A tryptophan on a helix near the C terminus is the most distinctive residue of this site on the integration host factor-like helix-two turn-helix domain-containing protein from Rhodococcus. The binder is an antibody Fv, numbered sequentially along each chain. Its residues are marked VH or VL, and unmarked residues belong to the target.

Target: MARARMLQQLKASQIGVRDVLDAADRDEILARIKVVDLMKSLPGVGPVGAQRLLDGIGIDSARRLGGLRARQRQQLIDATTYPIQWRKKFR

Starting Fv: VH: QVQLVQSGAEVKKPGSSVKVSCKASGYSFTDFDISWVRQAPGQGLEWIGGIIPYNGGTNYNAKFQGRVTITVDKSTTTAYMELSSLRSEDTAVYFCARLGNHALIPGMDVWGQGTTVTVSS VL: DIQMTQSPSSLSASVGDRVTITCKASQSIGNNLAWYQQKPGKAPKFLIYAASNRASGVPDRFSGSGSGTDFTLTISSLQPEDFATYFCQQGDLSTYTFGQGTKLEIK

Here is the predicted structure of the unmutated complex.
Amino acid sequence: MARARMLQQLKASQIGVRDVLDAADRDEILARIKVVDLMKSLPGVGPVGAQRLLDGIGIDSARRLGGLRARQRQQLIDATTYPIQWRKKFR
Amino acid sequence: QVQLVQSGAEVKKPGSSVKVSCKASGYSFTDFDISWVRQAPGQGLEWIGGIIPYNGGTNYNAKFQGRVTITVDKSTTTAYMELSSLRSEDTAVYFCARLGNHALIPGMDVWGQGTTVTVSS
Amino acid sequence: DIQMTQSPSSLSASVGDRVTITCKASQSIGNNLAWYQQKPGKAPKFLIYAASNRASGVPDRFSGSGSGTDFTLTISSLQPEDFATYFCQQGDLSTYTFGQGTKLEIK
């Protein structure tokens, strides 16, 4: 299934959160993925870590990818990017 | 399957330039930053600089500012590092490395095989 | 820039030994510390990230600990393939800084 494949690729560090969000714009099945389930598919992020990330940026864990506003999408991408000082300089 | 493959060894004269390539495969190239790191014979690792392939943003170690240019070609998923005004002390193995990015993995999780650059008269 | 100092610079050990390598940062870096293993003629291999998390495929005999300025890499039961040079690396600031390395040799 496209959902399972993409989330496994995310877990394996073959794609990033931006790739899944972009695909969700074109695929209703992907658009229905809960943002908390996306976060739990990141390497090293469990249920507690996923909830902590979402609480920190103020996105409800039941929110689906297709329901994210543009600002929320960017907040999610930023929160899941390795926090390098020089990377922030170019945002 | 995630892999970085670098161009071959170079022998250069002082004052010249070298451009090393780093071909990425097996992953979404624009989602992960690329860094360049060198290691002189018998020495430790020295970060040269990095690039964000998504937007082309670069950052360089001040030691190399003015002599180094890091670029990417998204269509070939290849990063390049060019070092100019070469000196004998630039003799080193040059590595490209991918930064383990968007899963809060602060580290260089995949490395190229290295490119030996020898600068001699 | 943050300086990273490793101890010891080298050590000799036997297969089966417990080995500890330390790394000190010149200022607090939280847990933004990675460890790499490098064998002669090869690229470094990603070993530990965020001070204590093993990278994919890394045996559980490797463990990392520490936060702030003091960090430790431990190999619980040394194997023949573990003889290498080990580097710590900070990633908290705009420049990546590596420790000078710890060479682990067979006794």

All structures here are predicted, and every binding outcome is computed from their interfaces rather than measured. Each design is made from, and compared with, the best so far, called the template.

Design 1 carries VH F32T and VH Y54P. VH F32 rests against S13 and I15, while VH Y54 lies along R18 and hydrogen-bonds to it. As a result of these mutations, predicted affinity decreases sharply. No reliable complex emerges, perhaps because two aromatic contacts go at once.

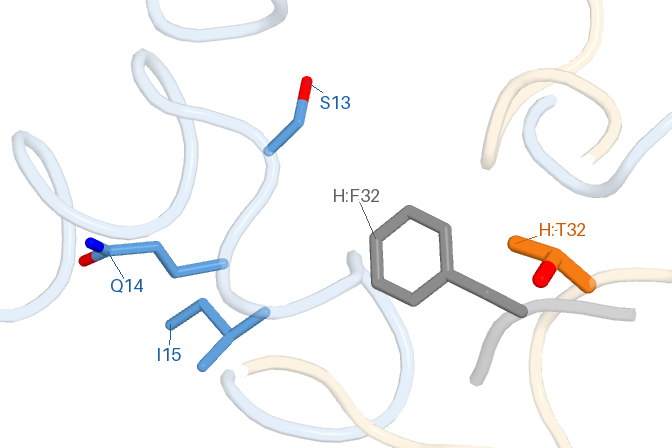
VH F32T is shown near target S13, Q14 and I15, with the old side chain gray, the new one orange and target residues blue. Dashes in these pictures mark polar contacts in a single prediction; the text counts only contacts that most of the models share.

Design 2 combines VH H102Q, VH I105F and VL Y49Q. VH I105 contacts P43, VH H102 grazes several residues including L42 and T80, and VL Y49 brushes G44. Carrying these, the Fv is predicted to bind far more weakly than the template. Its placement becomes uncertain, so the contacts offer no explanation.

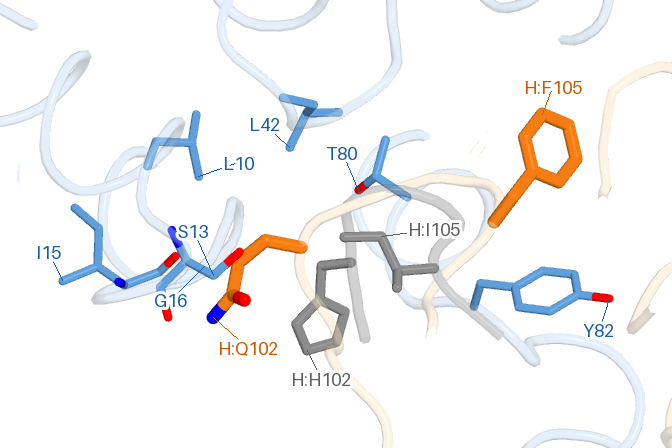
VH H102Q and VH I105F are shown with target residues including L42, T80 and Y82.

Design 3 introduces VH G26T, VH G50D and VH D109E, at positions that only skim Q14, W86 and S13, respectively. Computed binding goes down steeply, and no dependable binding mode remains. The glycine positions may lack room for side chains, or a carboxylate may sit poorly beside W86.

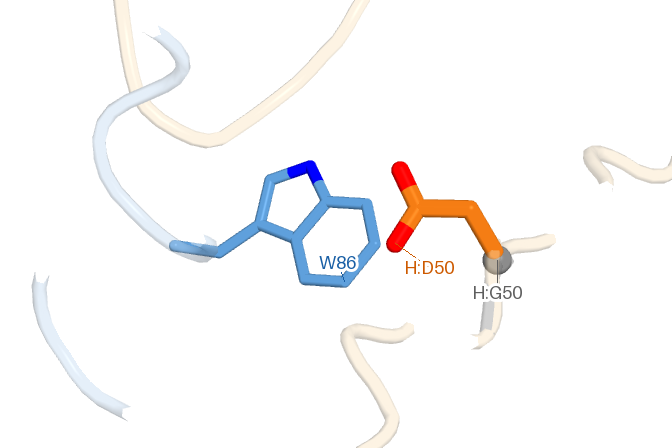
VH G50D is laid onto the template's pose beside target W86.

Design 4 pairs VH D31S with VH A103S. VH D31 touches G16 and bonds to its backbone but lies near D19, while VH A103 grazes P43 and T80. With this pair, predicted affinity increases greatly, and the design becomes the template. VH S31 hydrogen-bonds to D19, and VH S103 settles against P43. Replacing repulsion between two acids with a hydrogen bond probably helps, though neither mutation is tested alone.

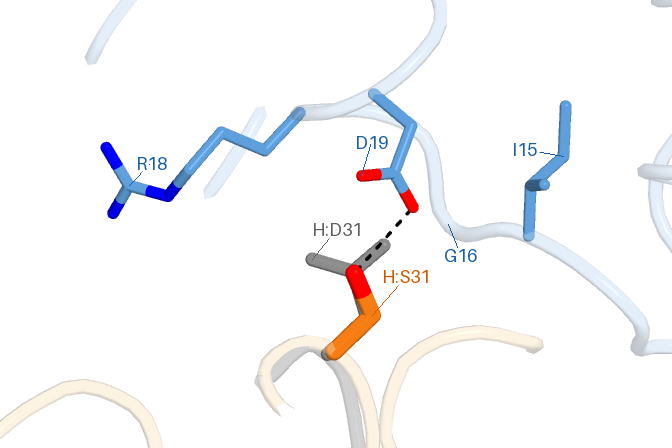
VH D31S is shown with target I15, G16, R18 and D19.

Design 5 makes VL D92Y, where the aspartate's backbone bonds to Q85. Carrying it, the Fv is expected to be a much weaker binder. The tyrosine scarcely reaches Q85, and elsewhere VH D33 loses its salt bridge to R87, suggesting that the disturbance spreads across the interface.

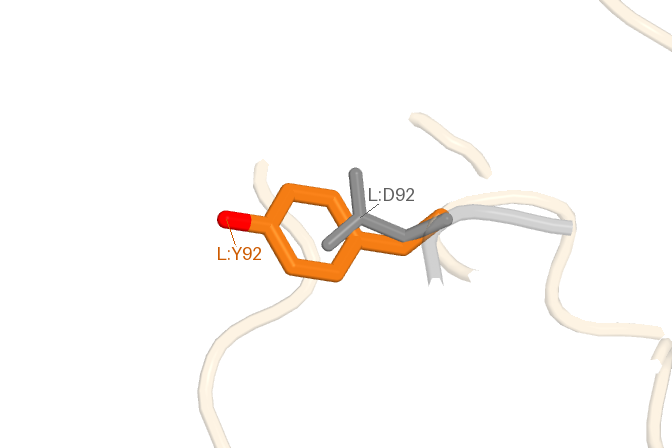
VL D92Y is shown with the template laid onto the new pose and no target residue near enough to draw.

Design 6 joins VL D92Y to VH I52V and VH S103A. VL D92 bonds to Q85, VH I52 contacts W86, R87 and F90, and VH S103 meets P43. Modelled binding goes down sharply. VH V52 makes no lasting contact and the other two only glance off the target, although VL D92Y alone could account for the fall.

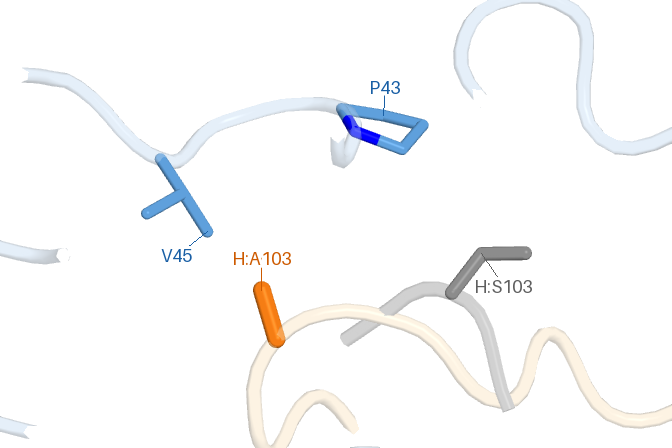
VH S103A is shown near target P43 and V45, with the template laid onto the new pose.

Design 7 combines VH I52V and VH S103A, at those same contacts, with VL L93S, where leucine brushes Q85. As a result, predicted affinity decreases. VH V52 keeps only W86, VH A103 leaves P43, and VL S93 still brushes Q85. The reduced VH packing is a plausible cause.

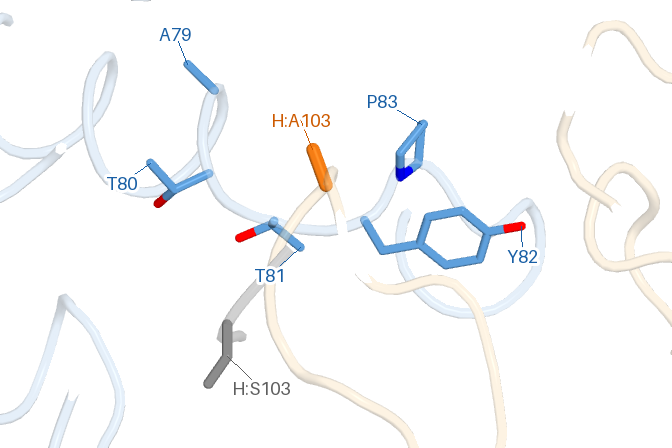
VH S103A is shown beside target A79 to P83, with the template laid onto the new pose.

Design 8 carries VH D33A, VH I52V and VH N101G. VH D33 pairs with R87, VH I52 contacts W86, R87 and F90, and VH N101 shares a backbone hydrogen bond with Y82. This Fv is predicted to bind about as well as the template, which is retained. VH A33 meets W86, VH V52 contacts Y82, W86 and F90, and VH G101 loses the backbone bond. New nonpolar packing may offset the lost polar contacts.

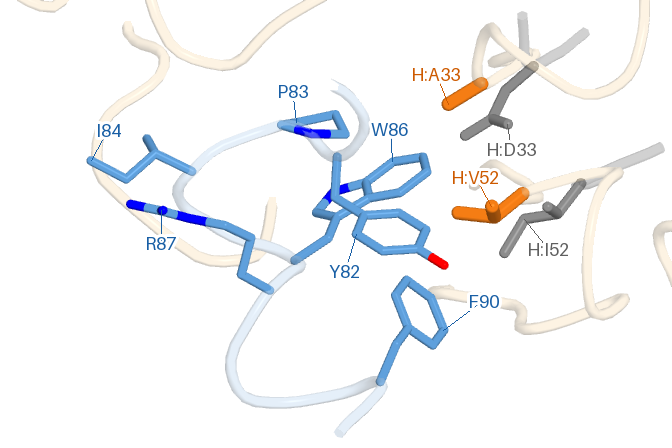
VH I52V and VH D33A are shown with target residues including Y82, W86, R87 and F90.

Design 9 makes VL D92R, at the residue whose backbone bonds to Q85. Computed binding goes down a long way. The arginine finds no stable partner, possibly because positive charge is unwelcome near a stretch bearing R87 and K89.

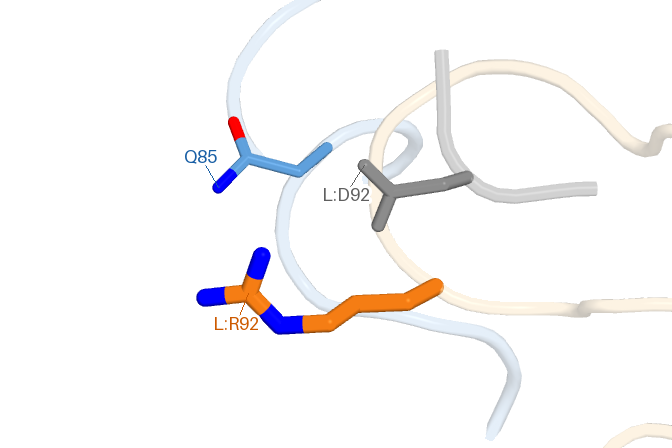
VL D92R is shown with target Q85.

Design 10 makes VH F32L, replacing the ring that lies on S13 and I15. As a result, predicted affinity decreases greatly. The complex can no longer be modelled reliably, which suggests that branched leucine substitutes poorly for a flat ring against this loop.

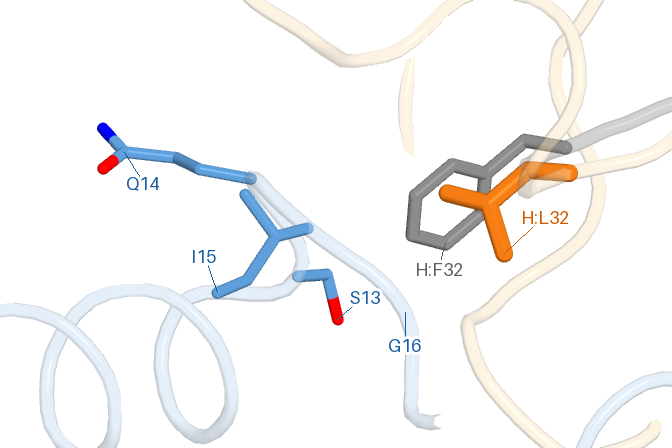
VH F32L is shown beside target S13 to G16.

Design 11 combines VH D33E, VH R98H and VL D92N. The original residues bond to R87, the S13 backbone and Q85, respectively. Carrying these, the Fv is expected to be a weaker binder. It shifts on the target, and although VH H98 keeps its bond, VH E33 forms no salt bridge and VL N92 loses Q85. Those two losses may outweigh the contacts gained elsewhere.

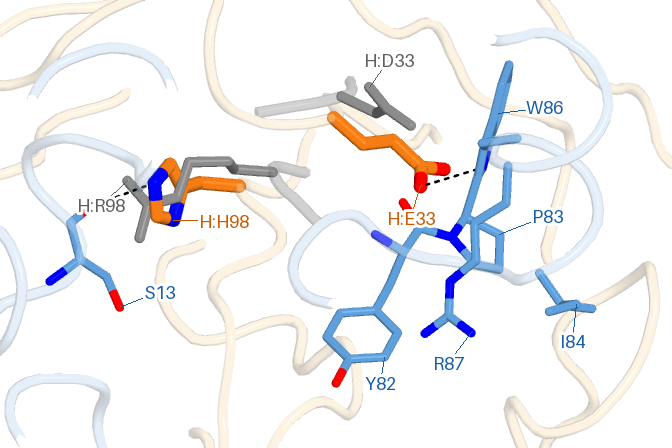
VH D33E and VH R98H are shown with target residues including S13, P83, W86 and R87.

Design 12 brings together VH D33A, VL D92Y and VL L93S. VH D33 pairs with R87, VL D92 bonds to Q85, and VL L93 skims Q85. Predicted binding goes up, making this the template. The Fv repositions, with VH A33 and VH W47 against W86 and VH Y54 against I77, while both VL positions keep their Q85 contacts. A small nonpolar residue plausibly suits the indole better than aspartate does, but no mutation can take sole credit. VL D92Y, costly alone, is accommodated in this company.

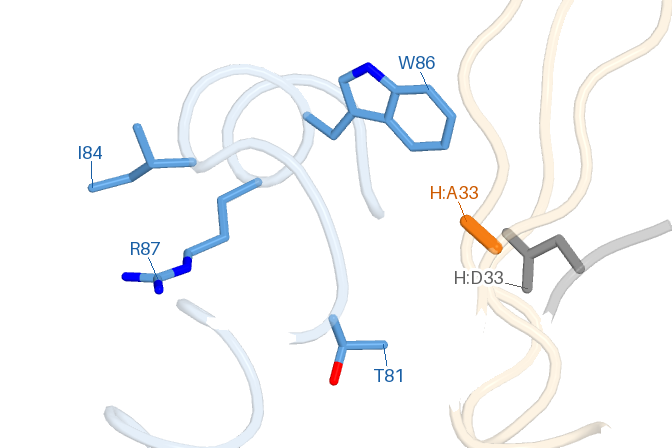
VH D33A is shown with target T81, I84, W86 and R87.

Design 13 carries VH S31T, VH F32Y and VL S94A. VH S31 bonds to D19, VH F32 covers S13 and I15, and VL S94 contacts Q85 and K89. With these mutations, computed affinity decreases sharply. VH T31 keeps D19, VH Y32 adds bonds to the S13 and I15 backbone, and the VL A94 backbone bonds to W86. However, VH Y54 loses I77, D78 and T81, so the added hydrogen bonds may come at the expense of overall fit.

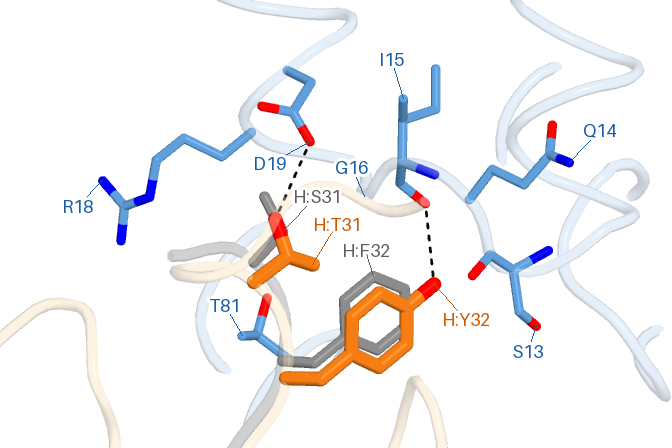
VH F32Y and VH S31T are shown with target residues including S13, I15, G16 and D19.

Design 14 makes VH I52V alone, where isoleucine contacts Y82, W86 and F90. Carrying it, the Fv is predicted to be a stronger binder and becomes the template. Valine touches the same three rings, so the contacts do not explain the gain. It may fit among them more easily, an advantage that other mutations or a different pose could have masked in designs 6 to 8.

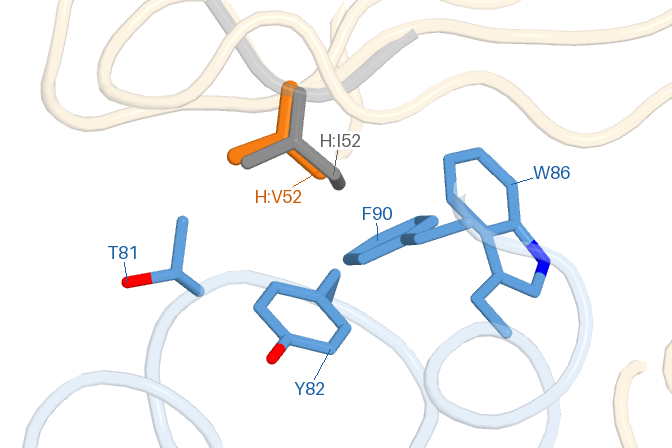
VH I52V is shown with target T81, Y82, W86 and F90.

Design 15 introduces VH G50I, VH R98S and VH D109T. VH G50 grazes W86, VH R98 lies against S13 and bonds to its backbone, and VH D109 skims S13. Modelled binding goes down steeply. VH I50 now meets W86 while VH A33 loses it, and neither VH S98 nor VH T109 holds the target. Crowding at the indole and release of S13 may both contribute.

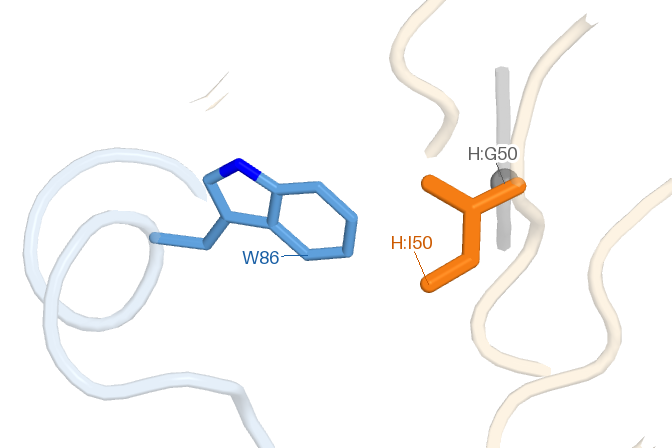
VH G50I is shown with target W86.

Design 16 pairs VH F32L with VL S93L. VH F32 spans S13, I15 and G16, and VL S93 brushes Q85. As a result of the pair, predicted affinity decreases. VH L32 retains only S13, while VL L93 stays marginal at Q85. Design 10 points to the missing ring as the likelier cause.

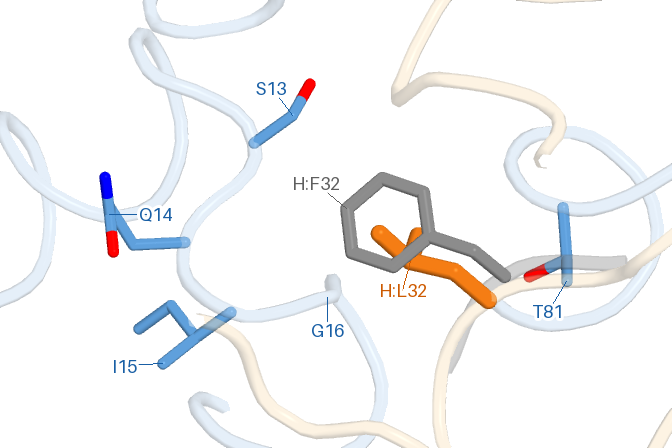
VH F32L is shown with target S13 to G16 and T81.

The best overall is design 14, predicted to bind far better than the start through a confidently modelled interface. It carries VH D31S, VH D33A, VH I52V, VH A103S, VL D92Y and VL L93S.

Final Fv: VH: QVQLVQSGAEVKKPGSSVKVSCKASGYSFTSFAISWVRQAPGQGLEWIGGIVPYNGGTNYNAKFQGRVTITVDKSTTTAYMELSSLRSEDTAVYFCARLGNHSLIPGMDVWGQGTTVTVSS VL: DIQMTQSPSSLSASVGDRVTITCKASQSIGNNLAWYQQKPGKAPKFLIYAASNRASGVPDRFSGSGSGTDFTLTISSLQPEDFATYFCQQGYSSTYTFGQGTKLEIK

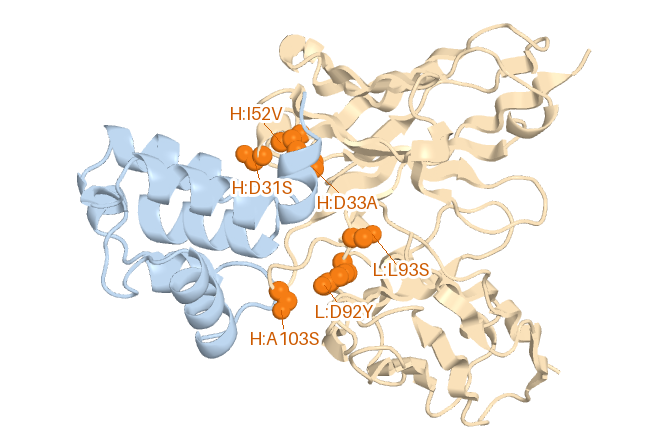
The whole final complex shows the target in pale blue and the binder in pale orange, with side chains that differ from the start as orange spheres.

The predictions favor a largely nonpolar seat for W86, with small VH A33 and compact VH V52 supported by VH W47, VH L99 and VL Y96. From S13 to D19, they favor a plain aromatic ring at VH F32, a backbone-binding donor at VH R98, and a small neutral hydroxyl at VH S31 facing the target's acid. In the best model, VH Y54 spans R18 and the helix around I77, VH S103 bonds to the backbone of P43 and G44, and VL Y92 and VL S94 hold Q85.

The predictions disfavor replacing VH F32 or placing arginine at VL 92, and they accept tyrosine there only alongside VH A33 and VL S93. Less certainly, since the evidence comes from combined mutations, they also argue against an acid facing D19 and against bulk or charge at VH G50 beside W86.